# Reading a Binder for Peptide Deformylase

Look first at the surface the binder covers. The target is peptide deformylase from a Candidatus Omnitrophota bacterium, an enzyme that trims the formyl group from newly made proteins. The covered patch mixes greasy side chains, charged groups and exposed strand backbone. Every structure and every binding outcome here is computed, not measured.

Target sequence: MALLKVLEYPNPILTKKASLVSKNELKSLRFVQDMIDTMYHEDGVGLAAPQVAISKRIIVVSPDAQRGKERIYINPEIVESSKEEEIAVEGCLSLPGISCEVRRAKKIKLRSWDLNGAELAEEFENFSARVVQHEIDHLNGILLIDRVDFNRRQALLGSYRRL

Starting binder: MLREDMEIMEFFIKRKFRKAERRKKNAKDPEELRKAEAFLELLKIYQKKLDEFKERYEKVGDDDPELERDFNKYMNELHRAVKAVAGEPLWRM

Structure prediction before any mutation:
Amino acid sequence: MALLKVLEYPNPILTKKASLVSKNELKSLRFVQDMIDTMYHEDGVGLAAPQVAISKRIIVVSPDAQRGKERIYINPEIVESSKEEEIAVEGCLSLPGISCEVRRAKKIKLRSWDLNGAELAEEFENFSARVVQHEIDHLNGILLIDRVDFNRRQALLGSYRRL
Amino acid sequence: MLREDMEIMEFFIKRKFRKAERRKKNAKDPEELRKAEAFLELLKIYQKKLDEFKERYEKVGDDDPELERDFNKYMNELHRAVKAVAGEPLWRM
Repeated sequence: MALLKVLEYPNPILTKKASLVSKNELKSLRFVQDMIDTMYHEDGVGLAAPQVAISKRIIVVSPDAQRGKERIYINPEIVESSKEEEIAVEGCLSLPGISCEVRRAKKIKLRSWDLNGAELAEEFENFSARVVQHEIDHLNGILLIDRVDFNRRQALLGSYRRL
Repeated sequence: MLREDMEIMEFFIKRKFRKAERRKKNAKDPEELRKAEAFLELLKIYQKKLDEFKERYEKVGDDDPELERDFNKYMNELHRAVKAVAGEPLWRM
């Protein structure tokens, strides 16, 4: 088992926009299994490659936390978001000790590649949609603290620095 | 689907229950033991509430906005309570 180091805010990699995976790179994605193992070891339901210092547009998700049913999305893009939204508490492996309520679309439509470069189109709703949106934010250098208003953000960061 | 969300929450509760039992078994002093026992009691309370939500769901199904709203509130309360008692979130991304 090759566990990867999960980067923590304010590491600058977490705030950068990740690069697309090219077709040539698909044969070099063995680290995705290490991402999956890292996600489960940390009791996570999602992990984005930038969180483990790989600035590529790759996410792994396991909303029901069931090993063997994790899903891998390469170059994922949300192509539709519902106008309906939900507010729920989120936490992030890269922001230990922080959790807060975040507004997300209730339903999304996702386009991506699988590990072989075949195109996927999927719909998500509720918790699964929340997980996917969270991980895609990481690909765009967005953390959950960037999804709350300024006063809430400053309060969260204040307590984070004291941890 | 609301049923799926309930199954996901139950999985998280059971996972945290196993972790809390390990902490109780491995506690080196009375403070560690007390914290593990408090966490177990919290998890038992929330599992009972989840069972009640499952019973409501079996009666009314997915098309009850009141059930959906109440369950969303339950999920947020559970997450906050687990963080407060255990110092760690119920789930992370």

On the target, one region runs from Glu42 to Val45 and on to Pro63 through Gln66. Beside it lie the strand residues Glu86 to Glu90, the loop around Leu93 to Ser99, and helix residues including Phe127, Arg130, Val131 and His134. The binder meets them with its first helix, its third helix and its C-terminal tail. Each round mutates the best design so far, which at first is the starting binder.

## 1. Aspartate 5 and arginine 92

Does the variant with aspartate 5 to alanine and arginine 92 to valine represent an improvement in predicted binding? No, a regression, and the starting binder remains the best design so far. Asp5, on the first helix, packs against target Asn126. Arg92, in the tail, reaches the backbone of Glu42 with its side chain and packs on Leu93, while its own backbone pairs with Val45. The variant has no reliable modelled pose, so its new contacts can't be read. Valine's side chain can't hydrogen bond, which may contribute, but the two mutations can't be separated.

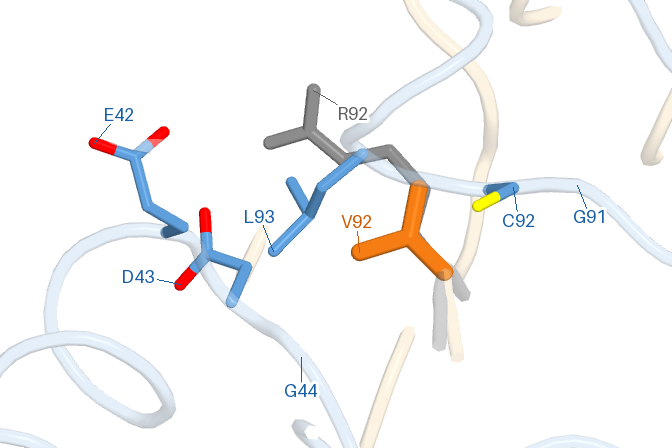
Arginine 92 to valine beside target residues Glu42, Asp43 and Leu93, with the old side chain gray, the new one orange and the target blue. Throughout, dashed lines are the polar contacts of just the one model drawn; the discussion ignores those that don't recur across predictions.

## 2. Glutamate 68

If we change glutamate 68 to glutamine, do we lose predicted affinity? No, it is kept, and the best design so far doesn't change. Glu68, on the third helix, forms a salt bridge with target Lys106 but sits near Glu86, a like charge. Gln68 still hydrogen bonds to Lys106. Probably the weaker attraction is offset by relief from the repulsion.

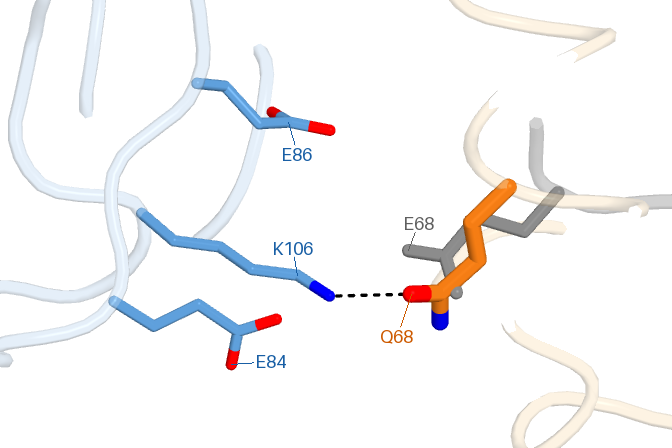
Glutamate 68 to glutamine, near target residues Glu84, Glu86 and Lys106.

## 3. Isoleucine 8 and phenylalanine 12

Could you give a best estimate of whether isoleucine 8 to methionine with phenylalanine 12 to glycine strengthens, weakens or preserves binding? It weakens it, by this prediction, and the mutations are dropped. Both residues are on the first helix: Ile8 packs on target Pro63, Asp64 and Phe127, and Phe12 on Val45 and Phe127. The variant's pose is too uncertain to compare. Glycine has no side chain to replace the phenyl ring, a likely cost, though methionine's share stays unknown.

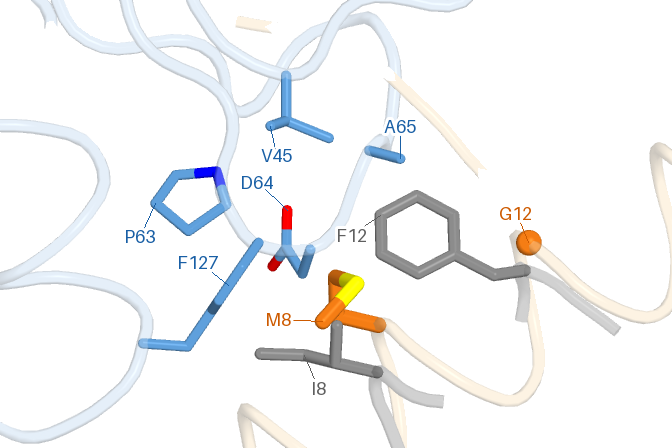
Isoleucine 8 to methionine and phenylalanine 12 to glycine, with target residues Val45, Pro63, Asp64 and Phe127.

## 4. Methionine 93

Does the methionine 93 to phenylalanine variant represent an improvement in predicted binding? Neither better nor worse, so the best design so far stands. Met93, the last residue, packs on target Glu90, Arg130, Val131 and His134, and its backbone pairs with Gly91 and Leu93. Phe93 keeps all of that and adds Val45 and Phe127, while neighboring Arg92 loses its bond to Glu42. Perhaps the gain and the loss cancel; either way, this greasy site accepts a ring.

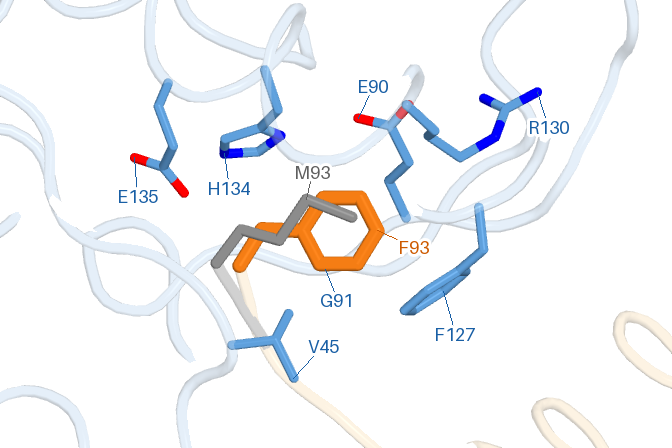
Methionine 93 to phenylalanine, among target residues Val45, Glu90, Phe127, Arg130 and His134.

## 5. Arginine 80

If we change arginine 80 to glutamine, do we lose predicted affinity? No, it holds about level, and the design we carry is unchanged. Arg80, on the third helix, makes a salt bridge with target Glu101. Gln80 has no charge and settles on no lasting partner. The inference is that this salt bridge was worth little in the model. Elsewhere, Met1 now packs on Glu125.

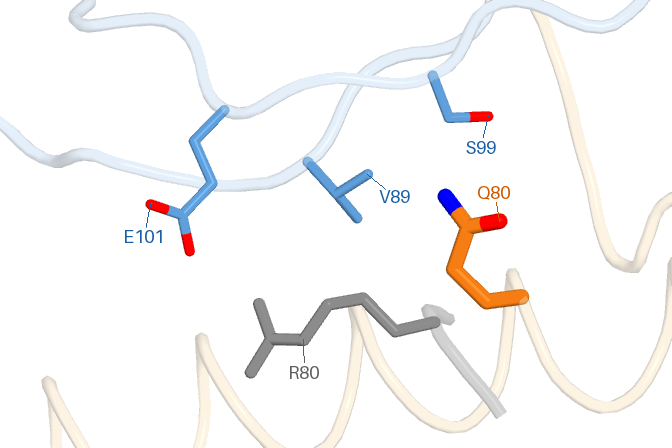
Arginine 80 to glutamine, near target residues Val89, Ser99 and Glu101.

## 6. Tryptophan 91

What is the best estimate for tryptophan 91 to lysine: does it strengthen, weaken or preserve binding? It weakens it, by this prediction, and the best design so far keeps its tryptophan. Trp91, in the tail, lays its aromatic side chain on target Phe127. No trustworthy pose emerges for Lys91. This mutation stands alone, so the loss belongs to it: a charged, flexible chain is presumably a poor substitute for a ring against a ring.

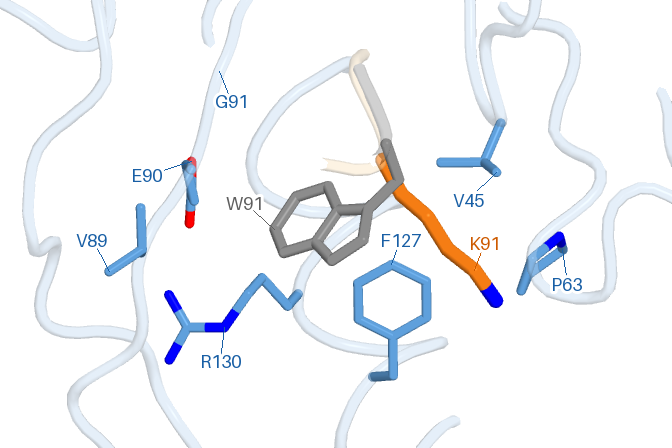
Tryptophan 91 to lysine, with target residues Val45, Val89, Phe127 and Arg130.

## 7. Isoleucine 8 and asparagine 76

Does the variant with isoleucine 8 to valine and asparagine 76 to tyrosine represent an improvement in predicted binding? No, a regression, and neither mutation is kept. Ile8 has the contacts we met in round 3. Asn76, on the third helix, packs on target Ala88 and Val89, and its side chain hydrogen bonds to the backbone of Val89. The model can't place the variant confidently. Valine is slightly smaller and tyrosine much larger, so either could disturb the fit, and the pair doesn't say which.

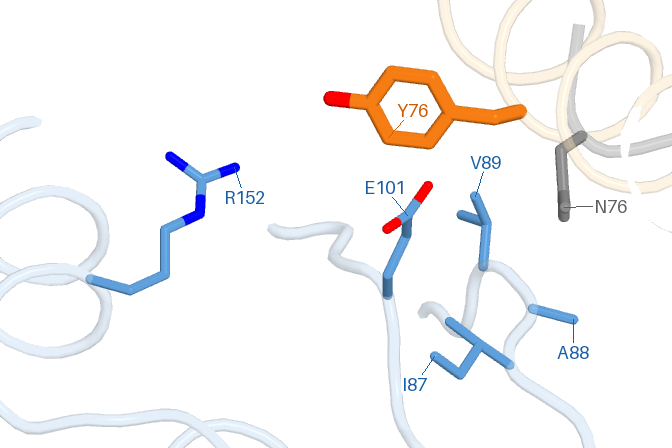
Asparagine 76 to tyrosine, near target residues Ile87, Ala88, Val89 and Glu101.

## 8. Arginine 92 alone, to lysine

If we change arginine 92 to lysine, do we lose predicted affinity? No, it is kept, and the best design so far remains as it was. Lys92 repeats every contact of Arg92: the side-chain bond to the Glu42 backbone, the backbone pairing with Val45, the packing on Leu93. Both side chains are long and positive, which probably explains the match. Phe12 also picks up Ala65.

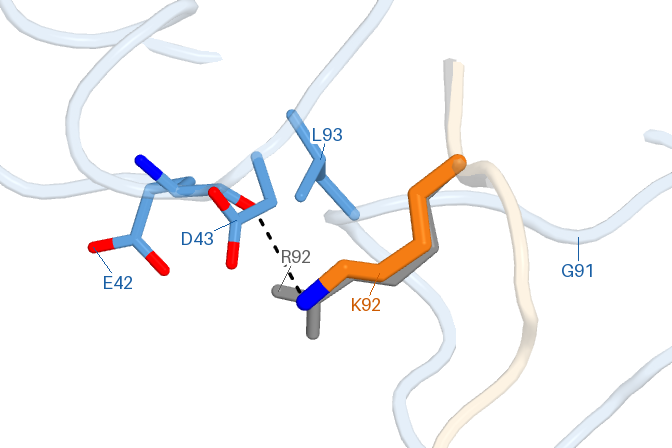
Arginine 92 to lysine, beside target residues Glu42, Asp43, Gly91 and Leu93.

## 9. Arginine 92 alone, to serine

And does arginine 92 to serine strengthen, weaken or preserve binding? It preserves it, by this estimate, and again nothing is carried forward. Ser92 is short and uncharged, and the bond to Glu42 disappears. The backbone pairing with Val45 and some packing on Leu93 survive, while Phe12 gains Ala65 and Arg15 packs on Asp43. The remaining backbone link, which needs no particular side chain, may be enough here.

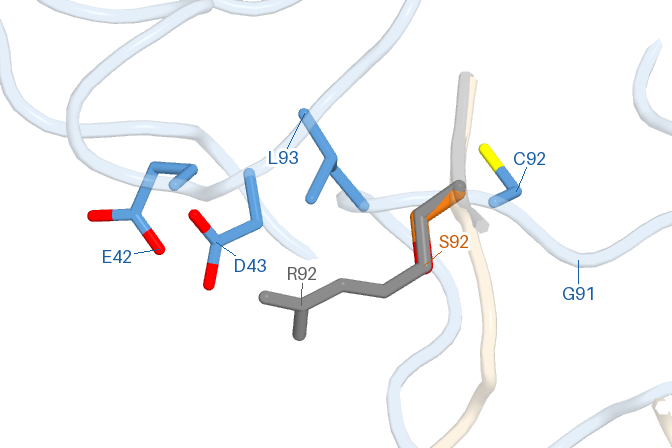
Arginine 92 to serine, beside target residues Glu42, Asp43, Cys92 and Leu93.

## 10. Isoleucine 8 and arginine 80

Does the variant with isoleucine 8 to glutamine and arginine 80 to lysine represent an improvement in predicted binding? No, a regression, so both mutations are set aside. Ile8 packs on target Pro63, Asp64 and Phe127; Arg80 pairs with Glu101. The variant's contacts can't be read with confidence. Lysine at least keeps the positive charge, whereas glutamine puts a polar group where a greasy one sat. That makes position 8 the likelier culprit, but not a proven one.

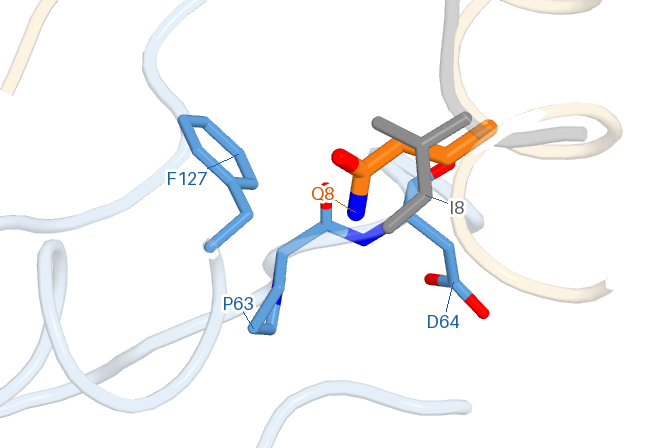
Isoleucine 8 to glutamine, near target residues Pro63, Asp64 and Phe127.

## 11. Phenylalanine 11 and asparagine 76

If we change phenylalanine 11 to histidine and asparagine 76 to valine, do we lose predicted affinity? No, it stays about the same, and so does the best design so far. Phe11, on the first helix, packs on target Asp64 and Ala65. His11 instead hydrogen bonds to the Asp64 backbone and packs on Gln66. Val76 loses asparagine's bond to Val89 and only grazes Val89 and Glu101. A polar contact at 11 may compensate for what goes at 76, but the pair can't confirm it.

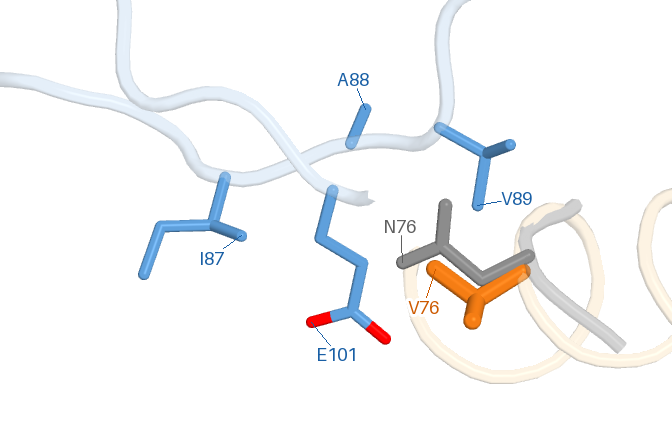
Asparagine 76 to valine, near target residues Ile87, Ala88, Val89 and Glu101.

## 12. Arginine 15 and methionine 93

Do arginine 15 to lysine and methionine 93 to valine, made together, strengthen, weaken or preserve binding? They preserve it, by this estimate, and the design is left alone. Arg15, on the first helix, has a salt bridge to target Asp43 and a bond to the Ala65 backbone; Lys15 keeps only the first. Val93 is smaller than methionine but still packs on Val45, Val131 and His134 and keeps its backbone pairing. Retained charge at 15 and retained greasiness at 93 plausibly account for the result.

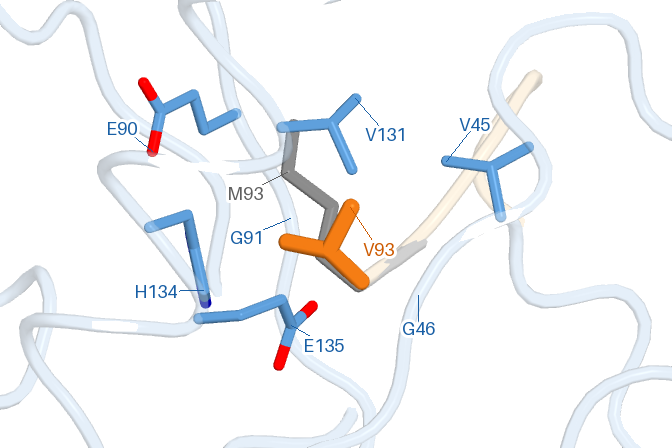
Methionine 93 to valine, near target residues Val45, Glu90, Val131 and His134.

## 13. Histidine 79

Does the histidine 79 to tyrosine variant represent an improvement in predicted binding? Yes, a large one, and it becomes the best design so far. His79, on the third helix, packs on target Val89. Tyr79 keeps that contact and extends to Ser99. The mutation is alone, so the credit is its own; the likely reason is a larger aromatic side chain covering more of the surface.

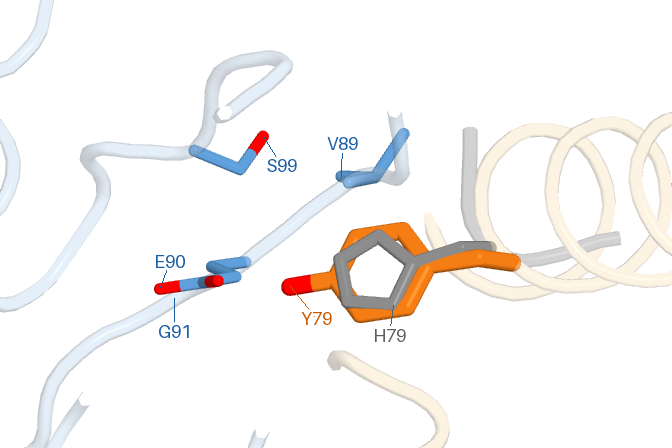
Histidine 79 to tyrosine, near target residues Val89, Glu90, Gly91 and Ser99.

## 14. Asparagine 76 and methionine 93

Starting now from the tyrosine 79 design, if we change asparagine 76 to phenylalanine and methionine 93 to histidine, do we lose predicted affinity? Yes, it falls heavily, and the best design so far stays put. Phe76 packs on target Val89 and Glu101 but gives up asparagine's backbone bond. His93 keeps most of methionine's neighbors, though not Phe127. Asn72 loses its bond to the Ile87 backbone, and Glu68 again sits near Glu86, while Trp91 gains Val45 and Val89. These contacts don't explain so large a drop, and the pair leaves the blame undivided.

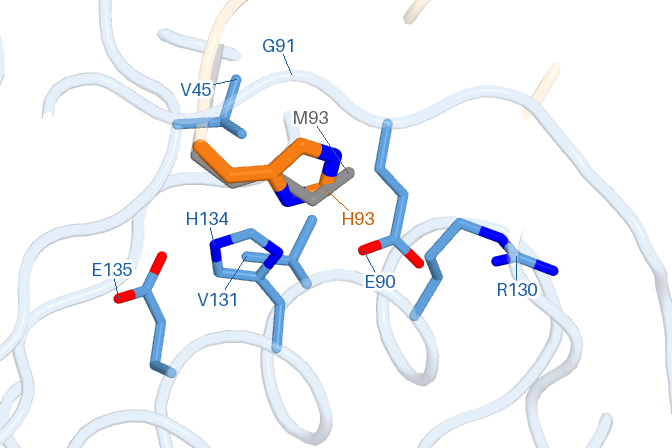
Methionine 93 to histidine, among target residues Val45, Glu90, Arg130, Val131 and His134.

## 15. Arginine 80 and arginine 92

What is the best estimate for arginine 80 to tryptophan with arginine 92 to lysine? Together they strengthen binding, by this prediction, and both are carried forward in a new best design so far. Trp80 trades the salt bridge with target Glu101 for packing on Val89, Ser99 and Cys100, and Tyr79 gains a hydrogen bond to Ser99. Lys92 keeps arginine's contacts and adds Asp43. Asp5 loses Asn126. Since lysine 92 alone was neutral on the earlier design, the broad aromatic tryptophan probably brings most of the gain, though no round isolates it.

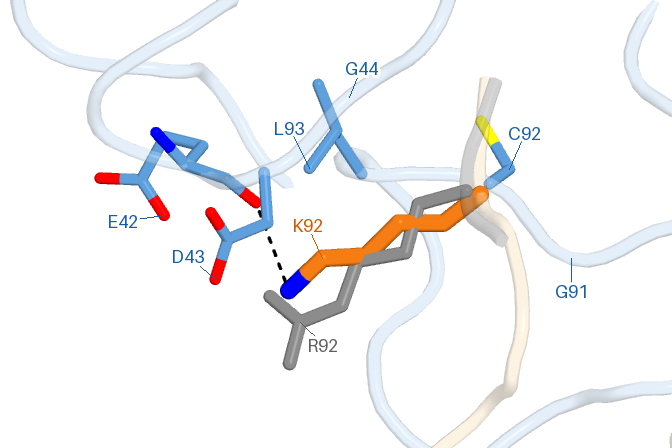
Arginine 92 to lysine, beside target residues Glu42, Asp43, Cys92 and Leu93.

## 16. Asparagine 72

Does the asparagine 72 to arginine variant represent an improvement in predicted binding? Neither better nor worse, so the design from round 15 stands. Asn72, on the third helix, hydrogen bonds to the backbone of target Ile87. Arg72 instead forms a salt bridge with Glu86 and a bond to Asn126. Meanwhile Asn76 loses its contacts with Ile87, Ala88 and Val89. New charge pairing seems to be paid for next door.

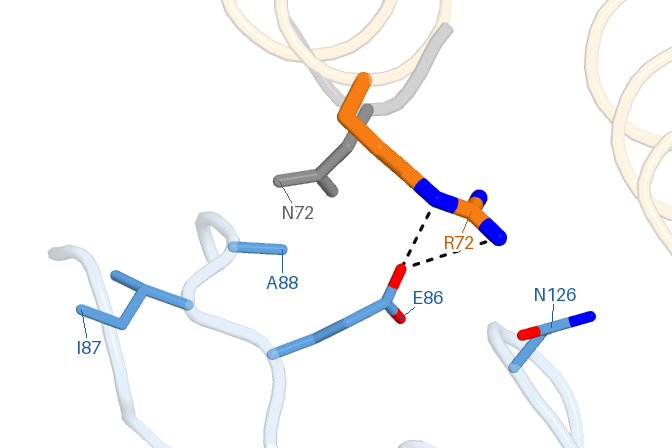
Asparagine 72 to arginine, near target residues Glu86, Ile87, Ala88 and Asn126.

## 17. Aspartate 29

If we change aspartate 29 to serine, do we lose predicted affinity? No, it is kept, and the best design so far is unchanged. Residue 29 lies in a loop with no steady contact to the target, before or after. A mutation so far from the interface has little to alter there.

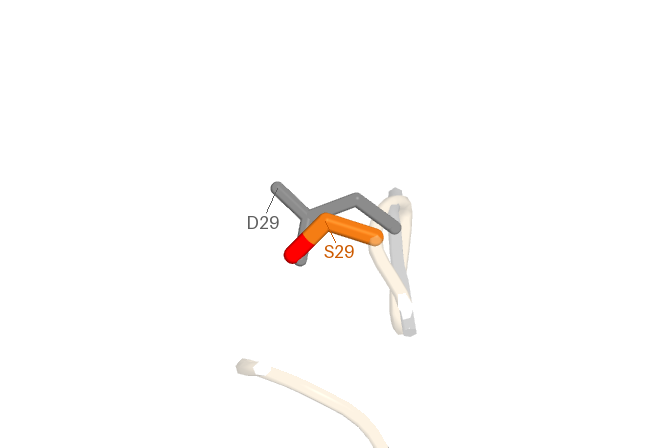
Aspartate 29 to serine, with no target residue close enough to be drawn.

## The design we end with

The overall best is the design from round 15: the starting binder with tyrosine 79, tryptophan 80 and lysine 92. Its predicted binding is far better than the starting binder's, and its modelled interface is confident.

Final sequence: MLREDMEIMEFFIKRKFRKAERRKKNAKDPEELRKAEAFLELLKIYQKKLDEFKERYEKVGDDDPELERDFNKYMNELYWAVKAVAGEPLWKM

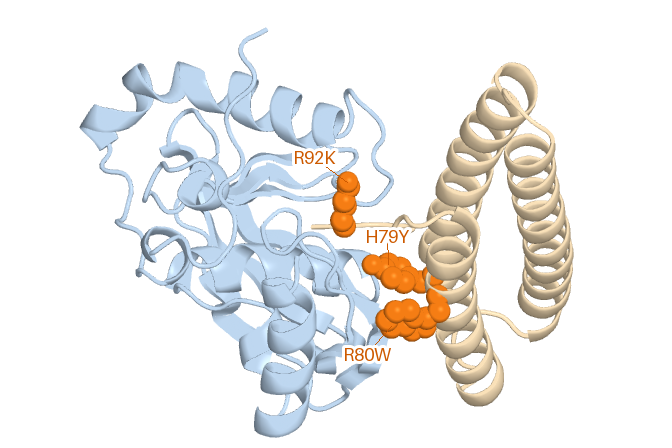
The whole final complex, target pale blue and binder pale orange, with the side chains that differ from the start as orange spheres.

## What does this target want from a binder?

Above all, the predictions favor aromatic side chains on the third helix, facing target Val89, Ser99 and Cys100. Tyrosine at 79 is the clearest case, because it was tested alone. Tryptophan at 80 is a probable second, while glutamine there was merely tolerated.

In the tail, they favor keeping tryptophan at 91, against Phe127, and avoiding lysine there. Position 93 suits a greasy side chain: methionine and phenylalanine score alike, and valine held up alongside another mutation. Histidine at 93 with phenylalanine at 76 is a pairing to avoid, although neither is convicted alone. Position 92 is forgiving: arginine, lysine and serine do equally well, and valine is doubtful only because it failed in company.

On the first helix, keep isoleucine at 8, facing Pro63, Asp64 and Phe127. Every round that replaced it lost ground, though always with a partner mutation. Keeping phenylalanine at 12 is also prudent, on the evidence of one shared round.

Polar and charged positions at the rim, such as 68 and 72, can change without much predicted effect. So a new salt bridge is no guarantee of a gain here; broad, well-placed aromatic contact looks the better investment.